# Tuning a minibinder against ribosomal silencing factor RsfS

The target is the ribosomal silencing factor RsfS from an unclassified Lactobacillus. Proteins of this family keep the two ribosomal subunits from joining.

The binding site spans several strands, their neighboring loops and a helical stretch near the end of the chain, with a mix of hydrophobic, polar and charged side chains. The binder is a helical miniprotein of 91 residues. All structures and outcomes here are predictions from a structural model, plausible but untested by experiment.

Target sequence: MEINSIKLVEDLTKKSDQKQANNITVLDIQGISVIADYFMIMDVRNTRMMDALVKDLTEEAEKDGYPVKRIEGKEVSEWVLLDFGDVVVHIFTPEKREFYNLDRLWIEANKVDVNQWLDINV

Starting binder: QKRLSKSFGFDGLINMVQGEGSEELVKELKEVFGKDDPDVKKFEKLLKKLKKLYEEWMKNDSPEIRKEIRKTYDEAVLLYYKLEERYEAMQ

Predicted starting complex, target first:
Amino acid sequence: MEINSIKLVEDLTKKSDQKQANNITVLDIQGISVIADYFMIMDVRNTRMMDALVKDLTEEAEKDGYPVKRIEGKEVSEWVLLDFGDVVVHIFTPEKREFYNLDRLWIEANKVDVNQWLDINV
Amino acid sequence: QKRLSKSFGFDGLINMVQGEGSEELVKELKEVFGKDDPDVKKFEKLLKKLKKLYEEWMKNDSPEIRKEIRKTYDEAVLLYYKLEERYEAMQ
């Protein structure tokens, strides 16, 4: 039986993968931070893909009953934050992901195994 | 109705690196709540602390600096949510 926030993470992971986001990392930050249950970190190749992914993820989350609370960075499009409350998504271009290094900042968090949700029959 | 700052919205970890968005946000908060408002003053101090912590982290990565960044960030976000709620109540 799934909790609502982990179900949202699953659906956003599948949508992000379908839309060719790369290096999708899910961090369980419960017990480390009070602002959310999960952080999702991913990158896309360019700002055009960023704009499309932001639209697709906000629509997917709305269908799950999580209308987006905040979208940050959209006008610059090299780092976008989507705040759904219990789940916060960070989408970068690859160069900005490496530069800001959230993966390292949150290295103590447990990673959720996203491969269970992805089609590995390539 | 106009929401508070677009600068905080753009300023996730940017506050830790550049401070450009945070300066505009703090200016707006001072205009709305007054420069002597205790929440605004505390918020400004937290953002300045984040910027310094991020600069130190870029030089010396350690578990301790990462924990302090995460803690300080959480404090800033929760305080910003309080300020947002105060602003909406004024509408």

Each mutant is made from the running best, initially the starting binder, and compared with it.

1. Binder arginine 66 changes to phenylalanine. The arginine, in the fourth helix, lies against target Leu105 and the like-charged Arg104 and forms a salt bridge with Glu108. The mutant is predicted to bind far more weakly and is dropped. It cannot be placed reliably on the target, so its contacts are unknown, but losing the salt bridge is a plausible cause.

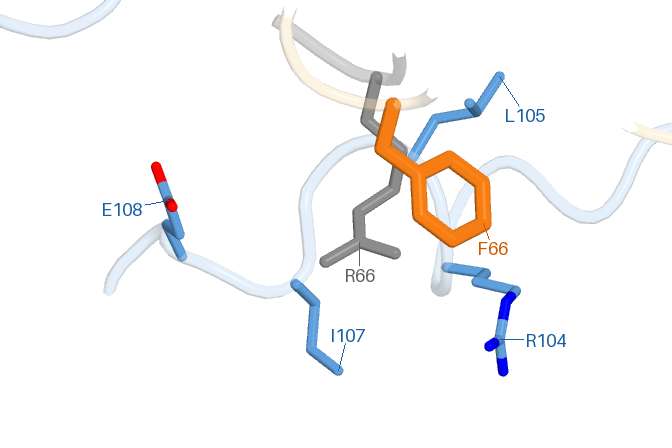
Arginine 66 to phenylalanine, with the old side chain in gray, the new one in orange, and target Arg104, Leu105, Ile107 and Glu108 in blue. Throughout, dashed lines are the polar contacts of just the one model drawn; the text goes by what most predictions agree on, which may be fewer bonds.

2. Phenylalanine 10, a binder loop residue touching target Gly73, becomes leucine. Predicted binding is about the same, and the starting binder stays. Leucine meets target Glu72 and Trp79 instead, apparently trading one modest contact for others of similar worth.

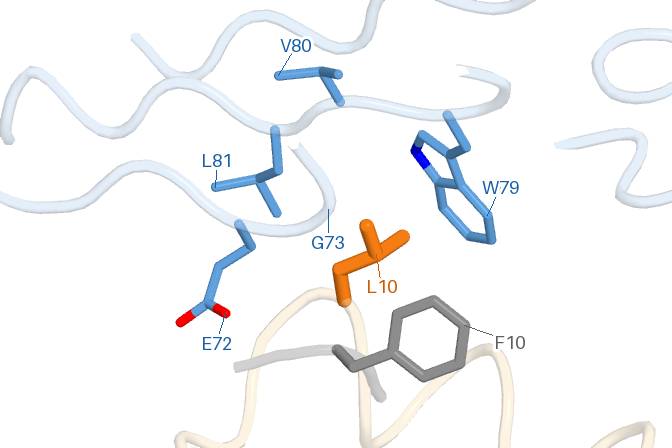
Phenylalanine 10 to leucine near target Glu72, Gly73 and Trp79, with the old binder overlaid on the new pose.

3. Two binder mutations come together: aspartate 36 to asparagine and arginine 70 to tyrosine. Asp36 sits in a loop with no lasting target contact. Arg70, in the fourth helix, touches target Ile32, Leu105 and Trp106, hydrogen bonds to the Leu105 backbone and forms a salt bridge with Glu108. The pair leaves predicted binding essentially unchanged and is not kept. Asn36 stays out of the interface, while Tyr70 keeps the arginine's neighbors and backbone bond, touching Glu108 without a salt bridge. Binder Tyr54 gains a hydrogen bond to the target's Tyr100 backbone, and binder Arg66 leaves target Arg104, so gains and losses may cancel.

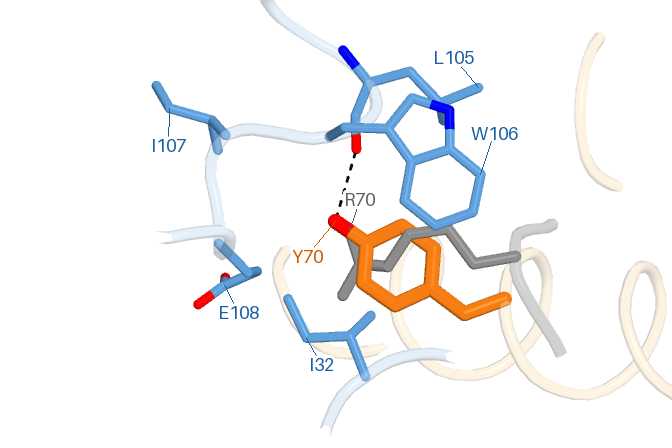
Arginine 70 to tyrosine beside target Ile32, Leu105, Trp106 and Glu108.

4. This mutant changes binder phenylalanine 10 to glutamine and glutamine 18 to lysine. Phe10 touches target Gly73, while Gln18, in the first helix, has no regular partner on the target. It is predicted to bind more tightly and becomes the running best. Gln10 hydrogen bonds to target Glu75, and Lys18 lies against target Trp79 and Tyr100. The binder also shifts: its Asp11 now hydrogen bonds to the target's Gly73 backbone, and its backbone at Gly12 and Leu13 to target Glu72. This polar network may explain the gain, though neither mutation can be credited alone.

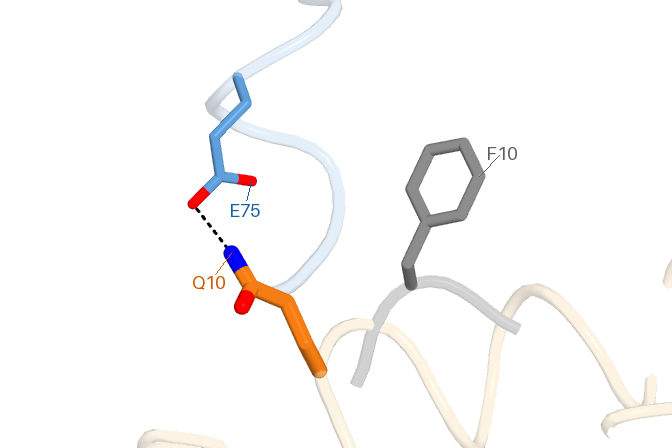
Phenylalanine 10 to glutamine near target Glu75, with the old binder overlaid on the new pose.

5. Binder lysine 18, resting against target Trp79 and Tyr100, becomes methionine. Modelled binding holds level, so lysine stays. Methionine touches target Phe99 and Tyr100, suggesting that a long side chain can serve beside these rings with or without a charge.

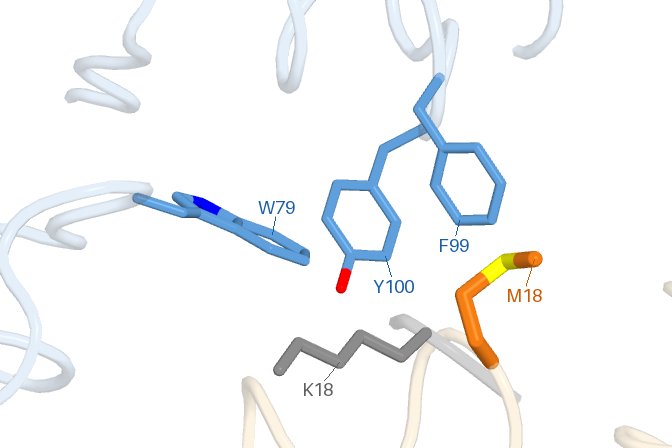
Lysine 18 to methionine beside target Trp79, Phe99 and Tyr100.

6. In the binder's first helix, leucine 13 changes to lysine and lysine 18 to methionine. Leu13 touches target Arg70, Glu72 and Leu81, and Lys18 touches target Trp79 and Tyr100. The mutant is predicted to bind about as well, and neither mutation is kept. Lys13 retains only the Glu72 contact, including its backbone hydrogen bond, and Met18 touches Trp79. Binder Gln10 loses its bond to target Glu75. The backbone bond, which either side chain allows, may be what matters most at position 13.

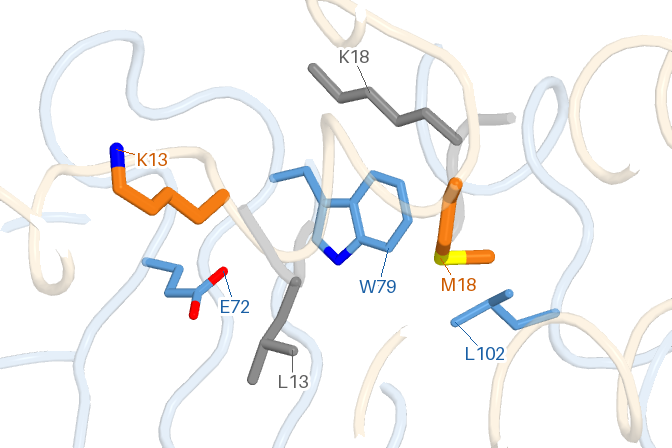
Leucine 13 to lysine and lysine 18 to methionine near target Glu72, Trp79 and Leu102, with the old binder overlaid on the new pose.

7. Glutamate 84, in the binder's fourth helix, changes to glycine. The glutamate forms a salt bridge with target Arg70. This mutant is predicted to bind more weakly and is set aside. Glycine makes no lasting contact, the binder shifts, and its Tyr81 also loses touch with that arginine. The missing charge pair is a likely cause, and glycine's flexibility may loosen the helix too.

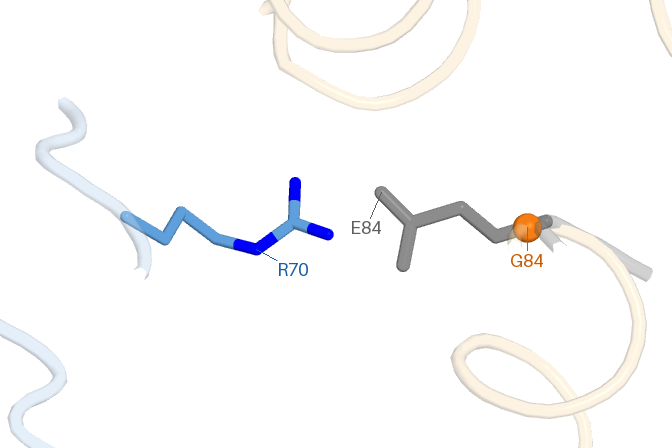
Glutamate 84 to glycine beside target Arg70.

8. The binder's own arginine 70 becomes methionine. Here the arginine touches target Leu105 and Trp106, bonds to the Leu105 backbone and pairs with Glu108. Predicted binding weakens, so arginine stays. Methionine keeps only the Trp106 contact, and binder Arg66 no longer rests on target Arg104. Since tyrosine in mutant 3 gives up the salt bridge without evident cost, methionine's inability to donate a hydrogen bond may be the greater problem.

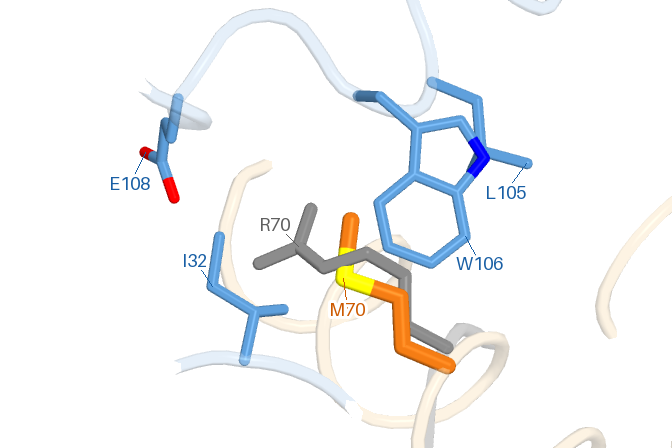
Arginine 70 to methionine beside target Ile32, Leu105, Trp106 and Glu108.

9. Changing binder arginine 66 to aspartate reverses a charge. The arginine touches target Arg104, Leu105 and Ile107 and pairs with Glu108. The result is predicted to bind far more weakly and is discarded. Aspartate forms a salt bridge with Arg104 but gives up the other contacts, and binder Gln10 loses its bond to target Glu75. A new charge pair apparently cannot replace a long side chain that reaches Glu108 while covering hydrophobic surface.

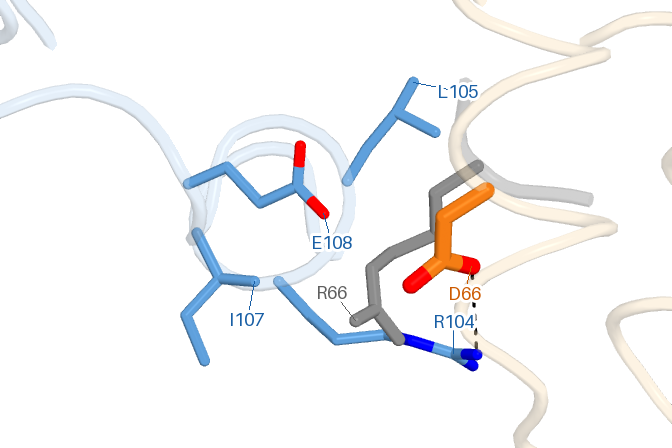
Arginine 66 to aspartate beside target Arg104, Leu105, Ile107 and Glu108.

10. Aspartate 74, in the binder's fourth helix, becomes valine. The aspartate touches target Ser33 and Ile35 and hydrogen bonds to Ser33 and the Val34 backbone. The mutant is expected to bind more weakly and is not kept. Valine only grazes Ser33. The binder shifts, and its Gly12 and Leu13 lose their hold on target Glu72, although its Ser7 gains a hydrogen bond there. The target loop around Ser33 seems to need a hydrogen bond acceptor, which valine lacks.

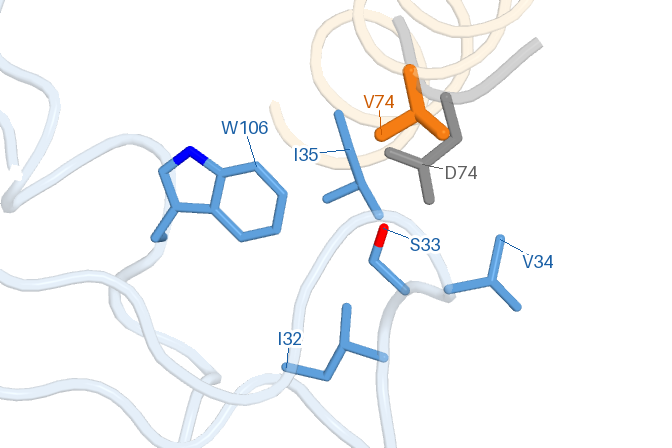
Aspartate 74 to valine beside target Ser33, Val34 and Ile35.

11. Binder glutamine 10, hydrogen bonded to target Glu75, changes to valine. The prediction is weaker binding, and glutamine remains. Valine touches target Leu81, while binder Gly12 and Leu13 lose their backbone bonds to target Glu72. That indirect loss may matter more than the Glu75 bond, which mutant 6 loses without evident cost.

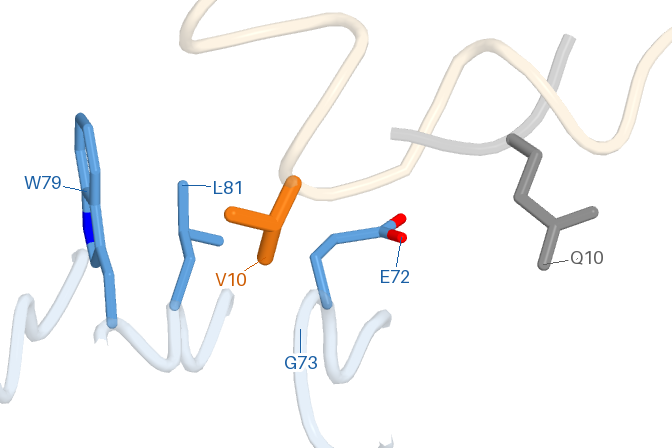
Glutamine 10 to valine near target Glu72, Gly73, Trp79 and Leu81, with the old binder overlaid on the new pose.

12. Valine 17, in the binder's first helix, becomes alanine. The valine sits against target Trp79 and Leu102. This mutant is predicted to bind more tightly and takes over as the running best. Alanine touches only Trp79. The contacts alone do not explain the gain, though a smaller side chain may let the helix settle more comfortably against the ring.

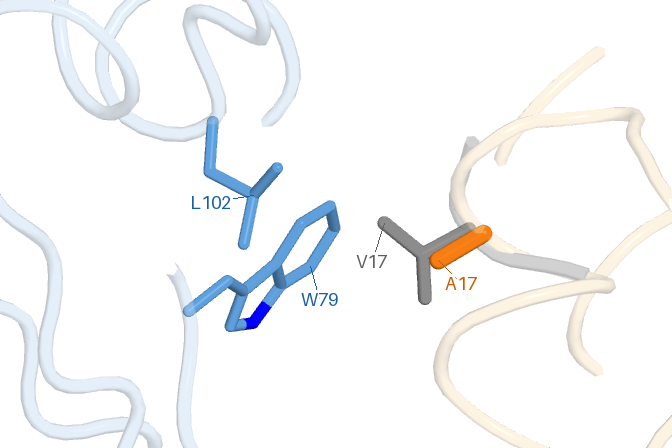
Valine 17 to alanine beside target Trp79 and Leu102.

13. Binder aspartate 61 changes to tryptophan. From the loop between the third and fourth helices, the aspartate forms a salt bridge with target Arg104. Predicted binding falls sharply, and the mutation is dropped. No reliable bound arrangement emerges, but a bulky neutral ring necessarily removes the charge pair and may also crowd the site.

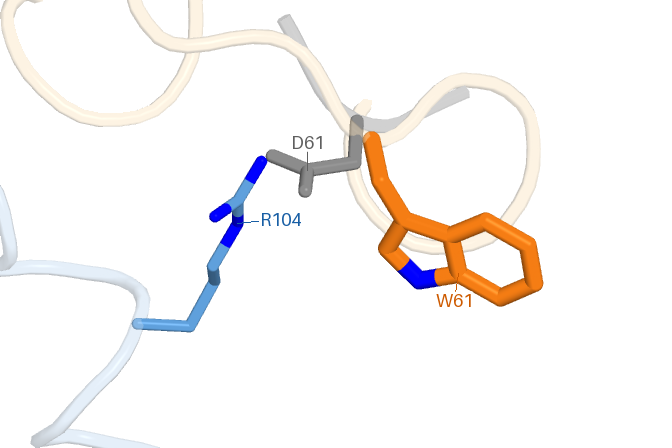
Aspartate 61 to tryptophan near target Arg104, with the mutant overlaid on the earlier design's pose.

14. Binder arginine 70 changes to tyrosine, this time alone. The arginine still touches target Leu105 and Trp106, bonds to the Leu105 backbone and pairs with Glu108. The mutant is predicted to bind more tightly and becomes the running best. Tyrosine keeps the backbone bond and lies against target Ile32, Trp106 and Glu108. Nearby, binder Tyr54 meets target Leu105, binder Tyr73 meets target Trp106, and binder Arg66 leaves the like-charged target Arg104 for Ile107, although binder Asp74 loses touch with target Ile35. Better packing and less repulsion probably outweigh the lost salt bridge. The contrast with mutant 3 could reflect either the mutations adopted since or that mutant's extra change at position 36.

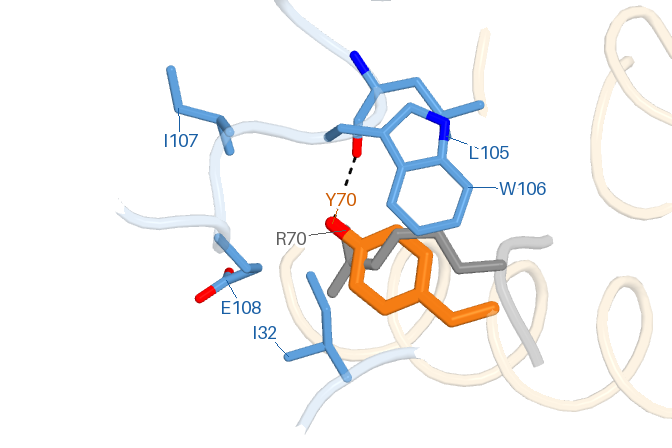
Arginine 70 to tyrosine among target Ile32, Leu105, Trp106, Ile107 and Glu108.

15. Binder glutamine 10, which now only brushes target Glu75, becomes tyrosine. This mutant is predicted to bind far more weakly, so glutamine stays. Tyrosine makes glancing contact with target Val76 and Trp79, and the binder shifts. Its Asp11 and Gly12 lose their hydrogen bonds to target Gly73 and Glu72, respectively, though Asp11 also escapes the like charge of Glu72. As with valine, the harm seems to come through displaced neighbors.

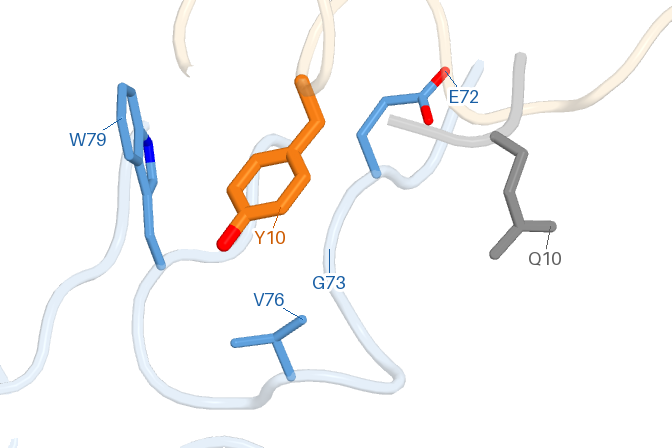
Glutamine 10 to tyrosine near target Glu72, Gly73, Val76 and Trp79, with the old binder overlaid on the new pose.

16. Tyrosine 54, which touches target Leu105 from the binder's third helix, changes to leucine. Computed binding is weaker, and tyrosine is retained. Leucine has no lasting contact with the target, probably because it is too short to reach Leu105.

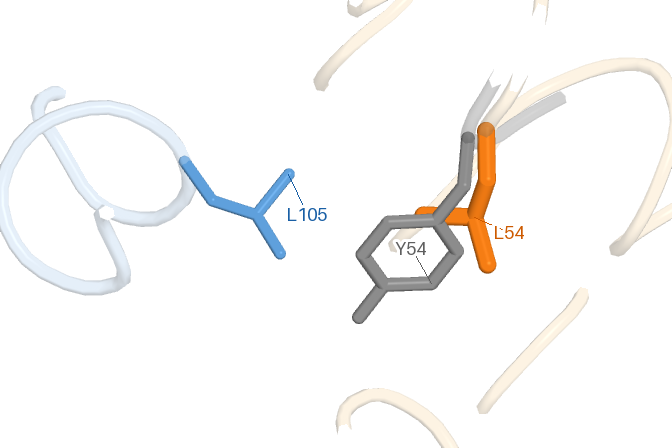
Tyrosine 54 to leucine beside target Leu105.

17. Binder tyrosine 70 becomes tryptophan. The tyrosine touches target Ile32, Trp106 and Glu108 and hydrogen bonds to the Leu105 backbone. The mutant is predicted to bind far more weakly and is rejected. Tryptophan makes the same contacts, hydrogen bond included, so they do not explain the drop. Its larger ring may be harder to accommodate.

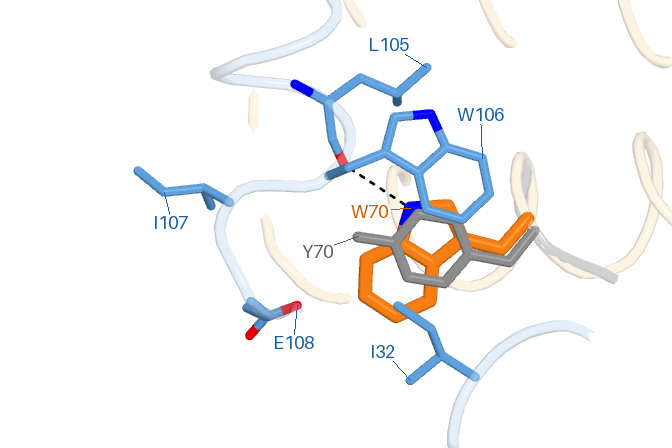
Tyrosine 70 to tryptophan beside target Ile32, Leu105, Trp106 and Glu108.

The best design overall is mutant 14, which carries phenylalanine 10 to glutamine, valine 17 to alanine, glutamine 18 to lysine and arginine 70 to tyrosine. It is predicted to bind far more tightly than the starting binder, and its interface is modelled with confidence.

Final binder: QKRLSKSFGQDGLINMAKGEGSEELVKELKEVFGKDDPDVKKFEKLLKKLKKLYEEWMKNDSPEIRKEIYKTYDEAVLLYYKLEERYEAMQ

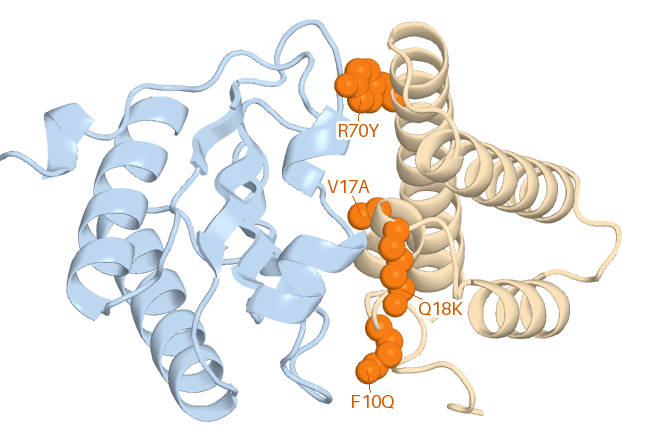
The whole final complex, with the target in pale blue, the binder in pale orange and the side chains that differ from the start as orange spheres.

The predictions favor a binder that answers the target's charges: binder Asp61 for target Arg104, binder Arg66 for target Glu108, and binder Glu84 for target Arg70. Around the target's hydrophobic Leu105 and Trp106, they favor tyrosines at binder positions 54 and 70, the latter combining ring contacts with a hydrogen bond to the target backbone. Binder position 74 is best served by an acceptor such as aspartate, facing the target's Ser33 loop.

Across the site, the favored arrangement points the backbone at the start of the binder's first helix toward target Glu72. It goes with glutamine at binder position 10 and a small alanine at 17 against target Trp79, while binder positions 13 and 18 tolerate the long side chains tried, charged or neutral. The predictions argue against removing the charges at binder positions 61, 66, 74 and 84, shortening position 54, or placing valine or tyrosine at 10 and methionine or tryptophan at 70.